Side-chain swaps in a minibinder against a bacterial UPF0225 protein

The target is the bacterial UPF0225 protein KDE31_22795, and the binder is a 64-residue miniprotein with an N-terminal loop and two helices.

Target sequence: MSEATQCPCGSGMPYALCCEPYLAGAALPSHPEELMRSRYTAFCRQDVAYLIATHHPAQRQPDDDRELRVAMRDTEWLSLRLLAAPPARGKQGTVEFVAFYRNQGTVGQLHERSTFIREDGRWYYREGLRLPPVAMGRNDPCWCGSGRKLKQCHGQ

Starting binder: QNKVLPSWANFRLDILETRYKHMIKNAKSKLTKRELTREFKRKHKALRKKLRAKKARSDAQKRQ

Predicted complex (target, then binder):
């Protein structure tokens, strides 16, 4: 039995009941956290079309497809950790997260505070502030996505 | 310089930093480490300039 049924976003739900409806276009995320989790899952699945479609139109650039594919090359996404996801205020929202990845054998962190805007009933990702890597506590979930504490996994 | 950029731009910067940190750590000689460090600095500066130029054009459009 593979872990393929669990959603990559780390919600604890099966993919089919979590991010798949959004990636498939069957449903729209109802708030910024759901959109952010679905975009992380899209990175895991290399779904460039979803990433462009959910990026606010005013922010899109003609070479985004190529730039996204370059950015994703040789990358394995390991886990997502939400640091803050306050309720949206009107048509604006924020989510702060750390996404752990392995690129060419090396583990890294993308720590970002992202902004979102709702237009015509749809949430869009706008942009993000890149933040310094976070320190991992011994009792935090391991960066590998196993669900074990760091001290009982890769932090021994 | 925590400039606001799209997520893939932030990811590209992070990937470049991570790749070069790894290559420099594992380089066989101090000469190779120095060459990789110079290469990283050039590429990092060039990438930041490209990404900031794209952001500046987007910001100018929003002021219309």
């Amino acid at each position: 039995m593979s872990e393929a049924t669990q959603c990559p976003c780390g919600s604890g739900m099966p993919y089919a009941l979590c991010c798949e409806p959004y990636l498939a276009g069957a449903a729209l995320p109802s708030h910024p956290e759901e959109l952010m989790r679905s975009r992380y899952t899209a990175f895991c699945r290399q779904d460039v079309a979803y990433l462009i479609a959910t990026h606010h139109p005013a922010q899109r650039q003609p070479d985004d497809d190529r730039e996204l594919r370059v950015a994703m090359r040789d990358t394995e996404w390991l886990s997502l950790r939400l640091l803050a996801a306050p309720p949206a205020r009107g048509k604006q929202g924020t989510v702060e997260f750390v996404a752990f990845y392995r690129n060419q054998g090396t583990v890294g962190q993308l720590h970002e505070r992202s902004t979102f805007i709702r237009e015509d009933g749809r949430w869009y990702y706008r942009e993000g502030l890149r933040l310094p890597p976070v320190a991992m506590g011994r009792n935090d979930p391991c960066w590998c996505g196993s669900g074990r504490k760091l001290k009982q996994c890769h932090g021994q | 310089q925590n400039k606001v950029l799209p997520s893939w731009a932030n990811f590209r910067l992070d990937i470049l930093e991570t790749r070069y940190k790894h290559m420099i750590k594992n380089a066989k000689s101090k000469l190779t480490k120095r060459e990789l460090t110079r290469e990283f600095k050039r590429k990092h500066k060039a990438l930041r300039k490209k990404l900031r130029a794209k952001k500046a054009r987007s910001d100018a459009q929003k002021r219309q």

The site spans helices, strands and loops. The binder's first helix meets a largely nonpolar target patch around Ala71, Trp77 and Tyr101, along with the charged Glu67, Glu112 and Arg130. Its second helix faces polar target residues, including Gln59, Gln61, Arg126 and Glu127.

All structures and binding effects here are inferred by computation, not observed in experiments. Each step swaps binder residues in the parent, the best design so far, and is compared with that parent.

Step 1. Asp14→Glu lengthens a first-helix acid that hydrogen-bonds to target Tyr101 and forms a salt bridge with Arg130. The variant ranks about level with the parent, which stays. Glutamate preserves these interactions and also reaches target Gln109, suggesting room for a longer acid but no benefit from it.

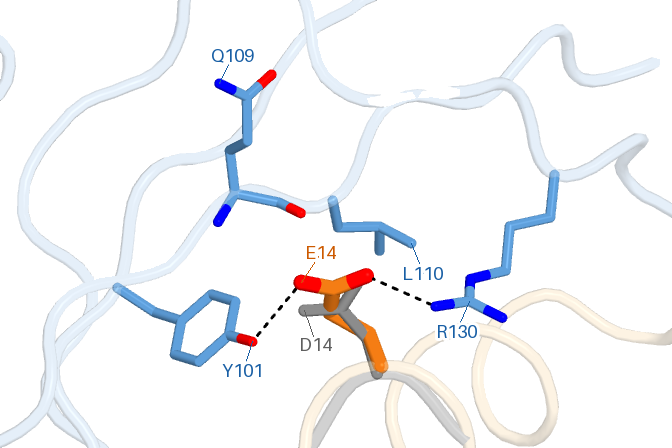
Asp14→Glu beside target Tyr101 and Arg130, with the old side chain gray, the new one orange and target residues blue. These views use one predicted model apiece and draw its polar contacts as dashes; only those that persist from model to model count as bonds in the text.

Step 2. Lys55→Leu replaces a second-helix lysine that pairs with target Glu127. Predicted binding is essentially unchanged, and the swap is not kept. Leucine finds no lasting partner, so that salt bridge probably contributes little, as is common when water competes for the charges.

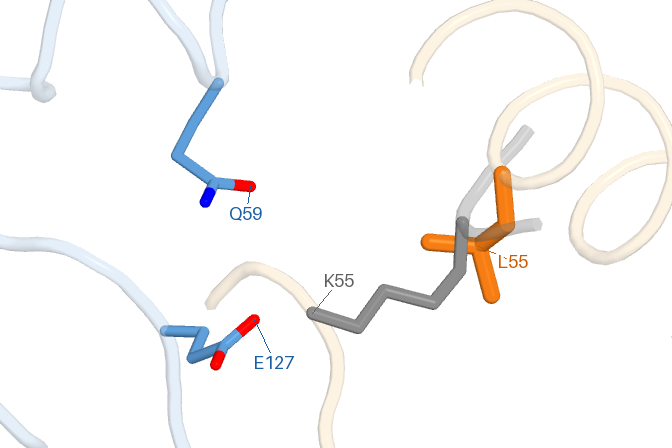
Lys55→Leu with target Gln59 and Glu127.

Step 3. Asn10→Gln, Phe11→Lys and Lys62→Tyr come together. In the first helix, Asn10 hydrogen-bonds to target Glu112 and the Gly128 backbone, while Phe11 rests against Ala71, Thr75, Trp77 and Tyr101. In the second, Lys62 lies near target Arg126. This variant ranks far lower and is dropped. It cannot be placed reliably on the target. Putting a charge into the nonpolar patch is a plausible cause, though no swap is isolated.

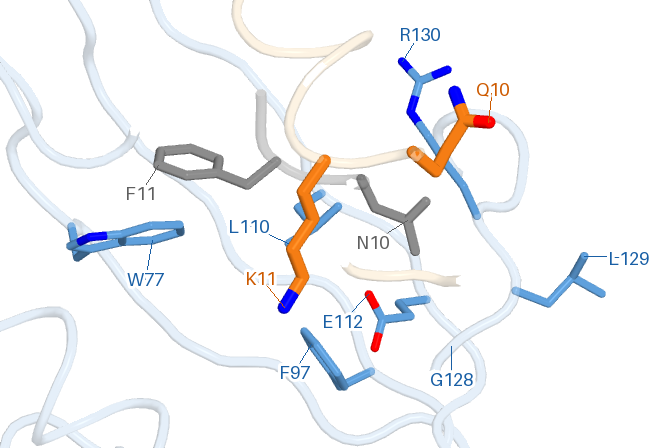
Phe11→Lys and Asn10→Gln overlaid on the parent's pose, with target Trp77, Glu112 and Gly128.

Step 4. Lys62→Arg changes the shape of the positive side chain near target Arg126. The ranking hardly moves, so lysine stays. Arginine touches target Ala58, while binder Lys50 loses its salt bridge to target Glu67. Neither lysine nor arginine complements the target's charge here, which may explain the tie.

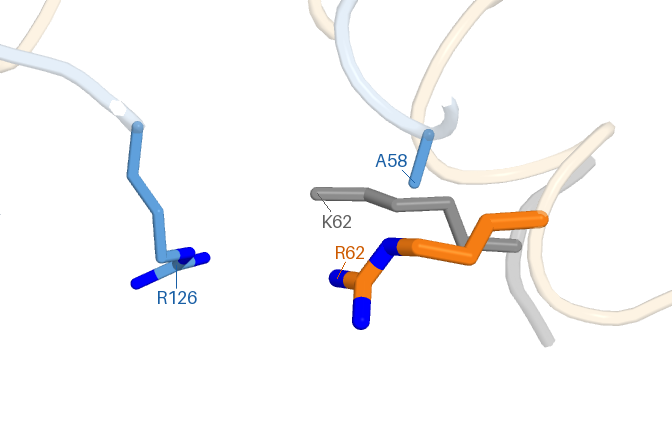
Lys62→Arg with target Ala58 and Arg126, the parent overlaid on the new pose.

Step 5. Ile15→Leu moves the branch point of a first-helix side chain lying against target Tyr101 and Asn103. The two designs rank alike, and the parent is retained. Leucine touches the same residues, as might be expected from its matching size and nonpolar character.

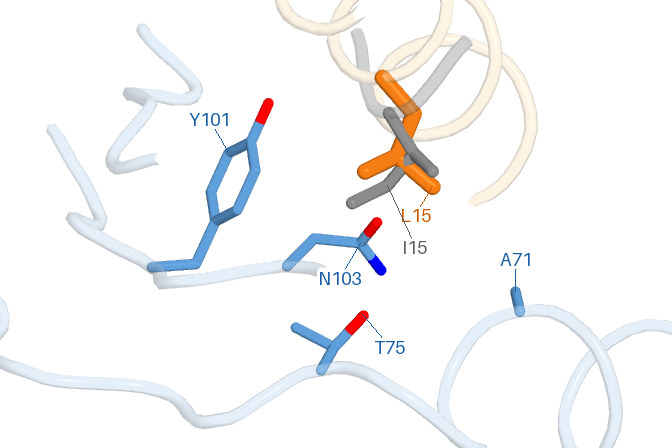
Ile15→Leu with target Ala71, Thr75, Tyr101 and Asn103.

Step 6. Lys54→Gln neutralizes a second-helix residue that touches target Gln61 and forms a salt bridge with Asp63. The variant is predicted to bind about as tightly and is set aside. Glutamine hydrogen-bonds to target Asp63 and Glu67, and binder Trp8 to target Asp64, perhaps offsetting the lost charge pair.

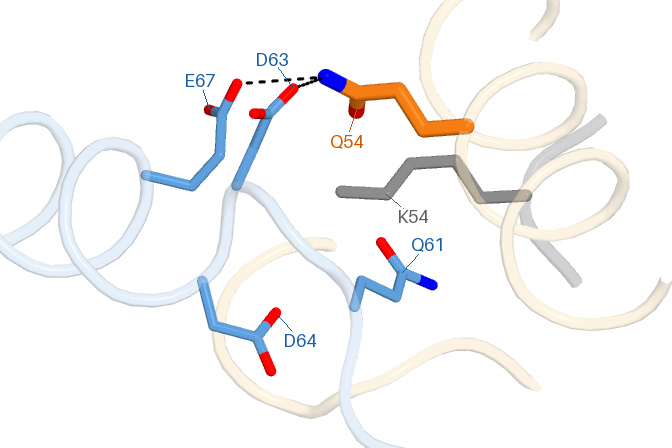
Lys54→Gln with target Gln61, Asp63, Asp64 and Glu67.

Step 7. Arg19→Met replaces a first-helix hydrogen-bond partner of target Gln104. No clear change in rank follows, and arginine remains. Methionine only grazes target Asn103, Gln104 and Thr106, which suggests that the hydrogen bond is dispensable.

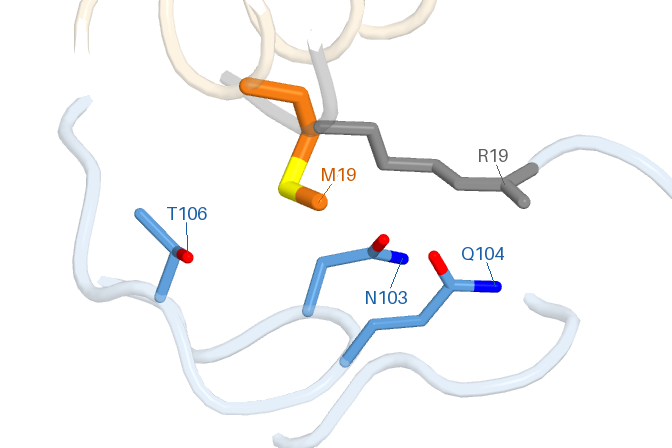
Arg19→Met with target Asn103, Gln104 and Thr106.

Step 8. Asp14→His puts a mostly neutral ring in place of the acid that engages target Tyr101 and Arg130. The design is predicted to bind more weakly and is discarded. Its position on the target is uncertain. Since glutamate is tolerated here, the missing negative charge is a likely reason.

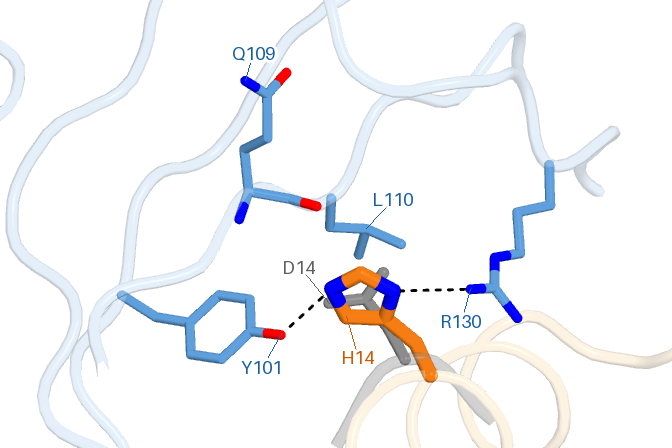
Asp14→His with target Tyr101, Leu110 and Arg130.

Step 9. Ile15→Pro changes the residue resting against target Tyr101 and Asn103. It ranks lower, leaving the parent in place. No dependable binding arrangement emerges, but proline lacks the backbone hydrogen used in helical bonding and may distort the first helix.

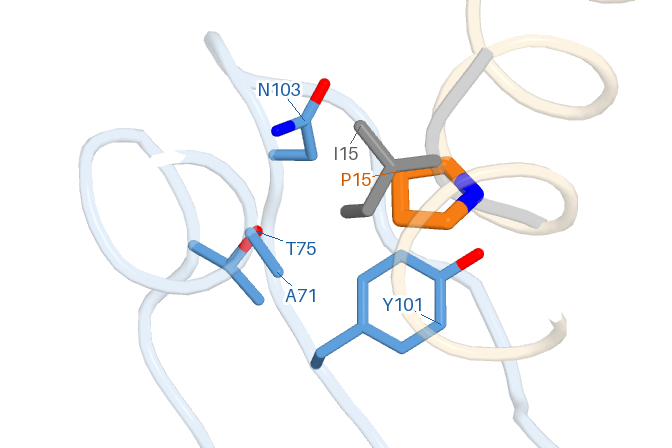
Ile15→Pro with target Tyr101 and Asn103.

Step 10. Leu5→Gln, Asn10→Tyr and Asp14→Phe are combined. Leu5, in the loop, bonds backbone to backbone with target Gly128; Asn10 engages target Glu112, Gly128 and Arg130; and Asp14 holds target Tyr101 and Arg130. Weaker binding is predicted, and none is kept. The modelled complex is too uncertain to read, although replacing small polar groups with aromatic rings could disrupt the network around Arg130.

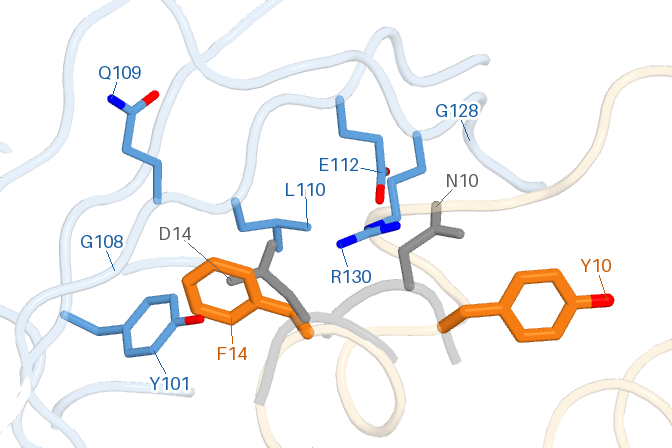
Asp14→Phe and Asn10→Tyr overlaid on the parent's pose, with target Tyr101, Glu112 and Arg130.

Step 11. Ile15→Ala trims the side chain facing target Tyr101 and Asn103 to a methyl group. The variant ranks far higher and becomes the parent. Alanine retains both neighbors, and its backbone now hydrogen-bonds to Tyr101, while binder Thr18 loses its bond to that residue. A small, helix-favoring side chain probably lets the helix settle better than isoleucine or leucine does.

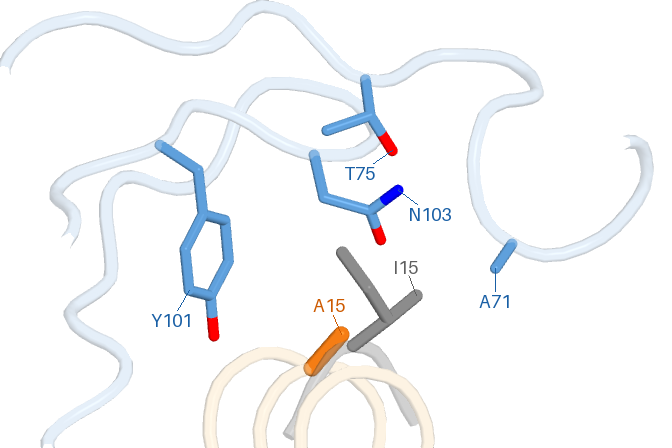
Ile15→Ala with target Ala71, Thr75, Tyr101 and Asn103.

Step 12. Lys62→Glu reverses the charge of a residue that now touches target Gln59 and sits near Arg126. This design is predicted to bind more tightly and is carried forward. Glutamate forms a salt bridge with Arg126, hydrogen-bonds to Gln59 and contacts Ala58. Turning repulsion into attraction is the likely benefit, one that arginine at this position cannot offer.

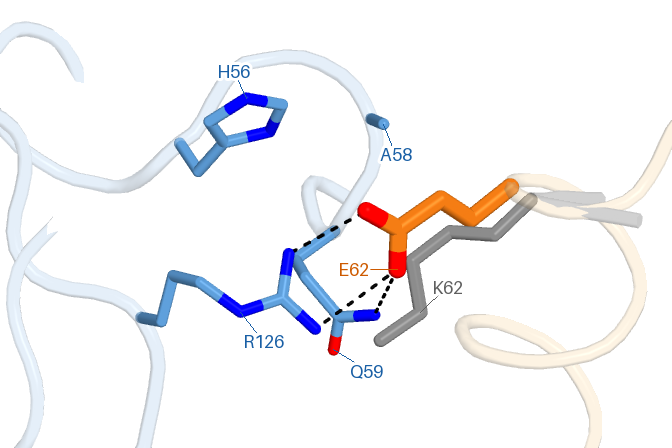
Lys62→Glu with target Ala58, Gln59 and Arg126.

Step 13. Leu5→Met, Ala15→Phe and Lys55→Arg alter, respectively, the binder's partners for target Gly128, for Tyr101 and Asn103, and for Gln59 and Glu127. The combination ranks far lower and is dropped. Met5 loses the backbone bond and Arg55 has no stable contact, while Phe15 extends to target Ala71, Thr75 and Trp77. Its ring may crowd the patch used by binder Phe11, but any of the swaps could contribute.

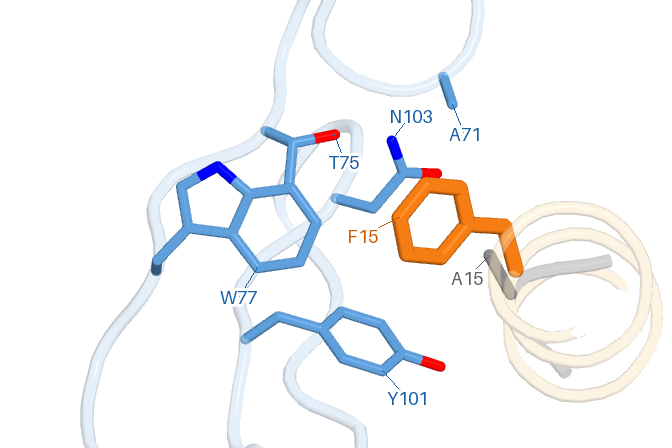
Ala15→Phe with target Ala71, Thr75, Trp77 and Tyr101.

Step 14. Arg12→Val shortens a first-helix residue that pairs with target Glu67 and leans on Ala71. The variant is predicted to bind more weakly, so arginine stays. Valine keeps only the Ala71 contact. The lost salt bridge probably matters, and valine's poor fit to helices may add to the cost.

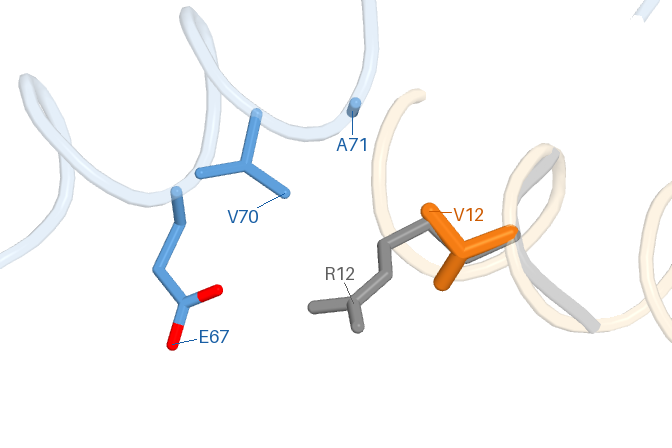
Arg12→Val with target Glu67, Val70 and Ala71.

Step 15. Val4→Ser makes a loop residue polar where it lies along target Glu127, Gly128 and Leu129. The rank is much the same, and valine is retained. Serine touches only Glu127, while binder Asp59 gains a salt bridge to target Arg126. Either the lost contacts are minor or gains elsewhere balance them.

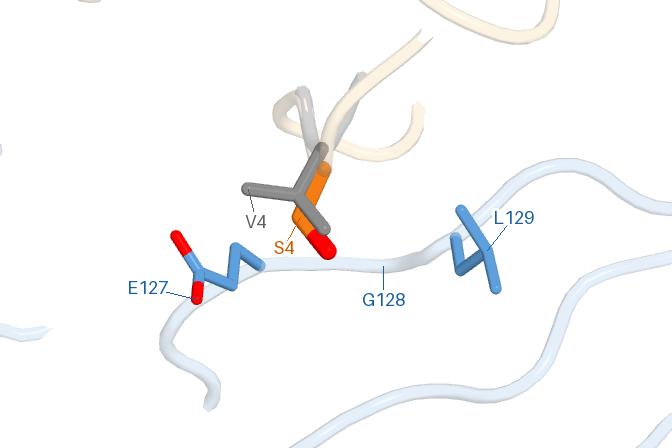
Val4→Ser with target Glu127, Gly128 and Leu129.

Step 16. Phe11→Trp enlarges the ring seated among target Ala71, Thr75, Trp77, Tyr101 and Asn103. Far weaker binding is predicted, and the parent stands. Tryptophan reaches target Phe43 and Met72 and hydrogen-bonds to Thr75, but binder Trp8 and Arg12 lose touch with Phe43 and Ala71, respectively. The larger ring may displace its neighbors, though the contacts alone do not explain so large a fall.

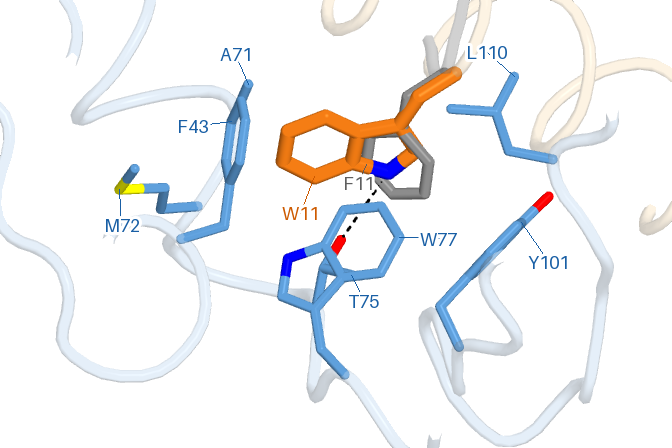
Phe11→Trp with target Phe43, Met72, Thr75 and Trp77.

Step 17. Pro6→Val, Ser58→Glu and Asp59→Pro are made together. Pro6, in the loop, brushes target His55 and Tyr125. In the second helix, Ser58 hydrogen-bonds to target Gln59 and Gln61, and Asp59 to target Gln59. The result ranks far lower and is discarded. Val6 remains peripheral, and neither Glu58 nor Pro59 holds a contact. Proline may bend the helix, but its effect cannot be separated from the others.

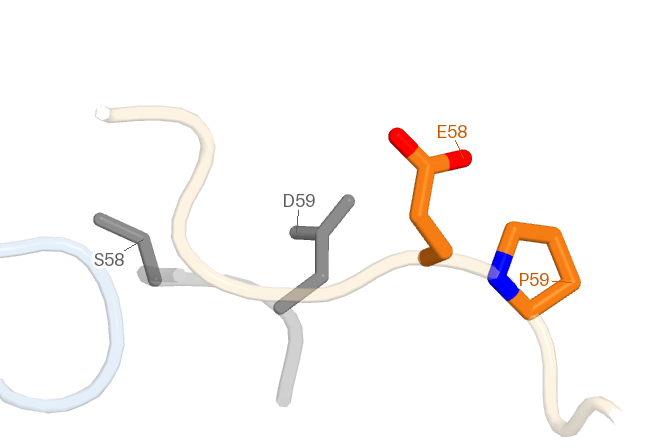
Ser58→Glu and Asp59→Pro, the parent overlaid on the new pose, with no target residue near enough to draw.

Step 18. Ser58→Gln lengthens the residue bonded to target Gln61 and the Gln59 backbone. It ranks lower and is not adopted. Glutamine keeps the bond to Gln59 but merely touches Gln61, and binder Lys55 loses its bond to target Gln59. A short hydroxyl side chain seems better suited to this spacing.

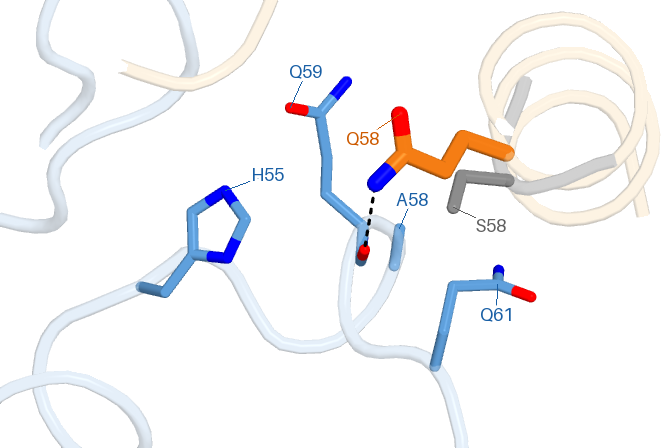
Ser58→Gln with target Gln59 and Gln61.

Step 19. Lys3→Met, Ser7→Thr and Lys54→Tyr span the loop and both helices. Lys3 skims target Gly128 and Leu129, the Ser7 backbone bonds to target Tyr125, and Lys54 touches target Gln61 and pairs with Asp63 and Asp64. The variant is predicted to bind more tightly and becomes the parent. Met3 stays marginal. Thr7 adds contact with target Phe43 and hydrogen bonds to Glu112 and Tyr125, while Tyr54 lies against and bonds to target Gln61 and Asp64. A closer fit at either helix could explain the gain, but no swap is tested alone.

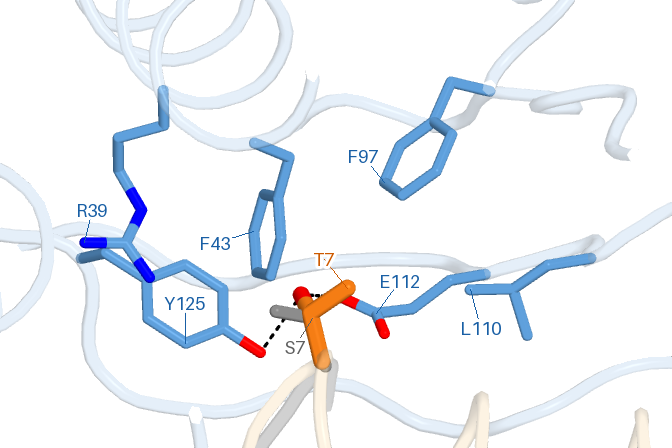
Ser7→Thr with target Phe43, Glu112 and Tyr125.

The best design overall carries Lys3→Met, Ser7→Thr, Ile15→Ala, Lys54→Tyr and Lys62→Glu. It ranks far higher than the start, and its interface is predicted with confidence.

Final binder: QNMVLPTWANFRLDALETRYKHMIKNAKSKLTKRELTREFKRKHKALRKKLRAYKARSDAQERQ

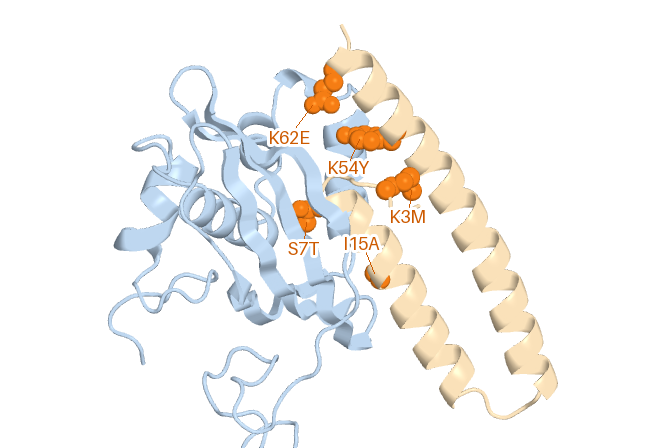
The final complex, with the target pale blue, the binder pale orange and side chains that differ from the start as orange spheres.

The predictions favor a first helix whose side chains are closely sized to the target's nonpolar patch: phenylalanine at binder position 11 and a small alanine at 15. Around these, they favor complementary charges, with an acid at 14 for target Arg130, arginine at 12 for target Glu67 and, on the second helix, glutamate at 62 for target Arg126. A short serine at 58 suits the target's Gln59 and Gln61. Binder Thr7, Asn10 and Tyr54 supply modelled hydrogen bonds, though they are tested only in combinations, while positions 4, 19 and 55 appear more forgiving.

The predictions disfavor extra bulk at 11, 15 or 58, loss of the charge at 12 or 14, a positive charge at 62, and proline within the contacting helices. On this target, fit and well-placed charge appear to matter more than reaching additional residues.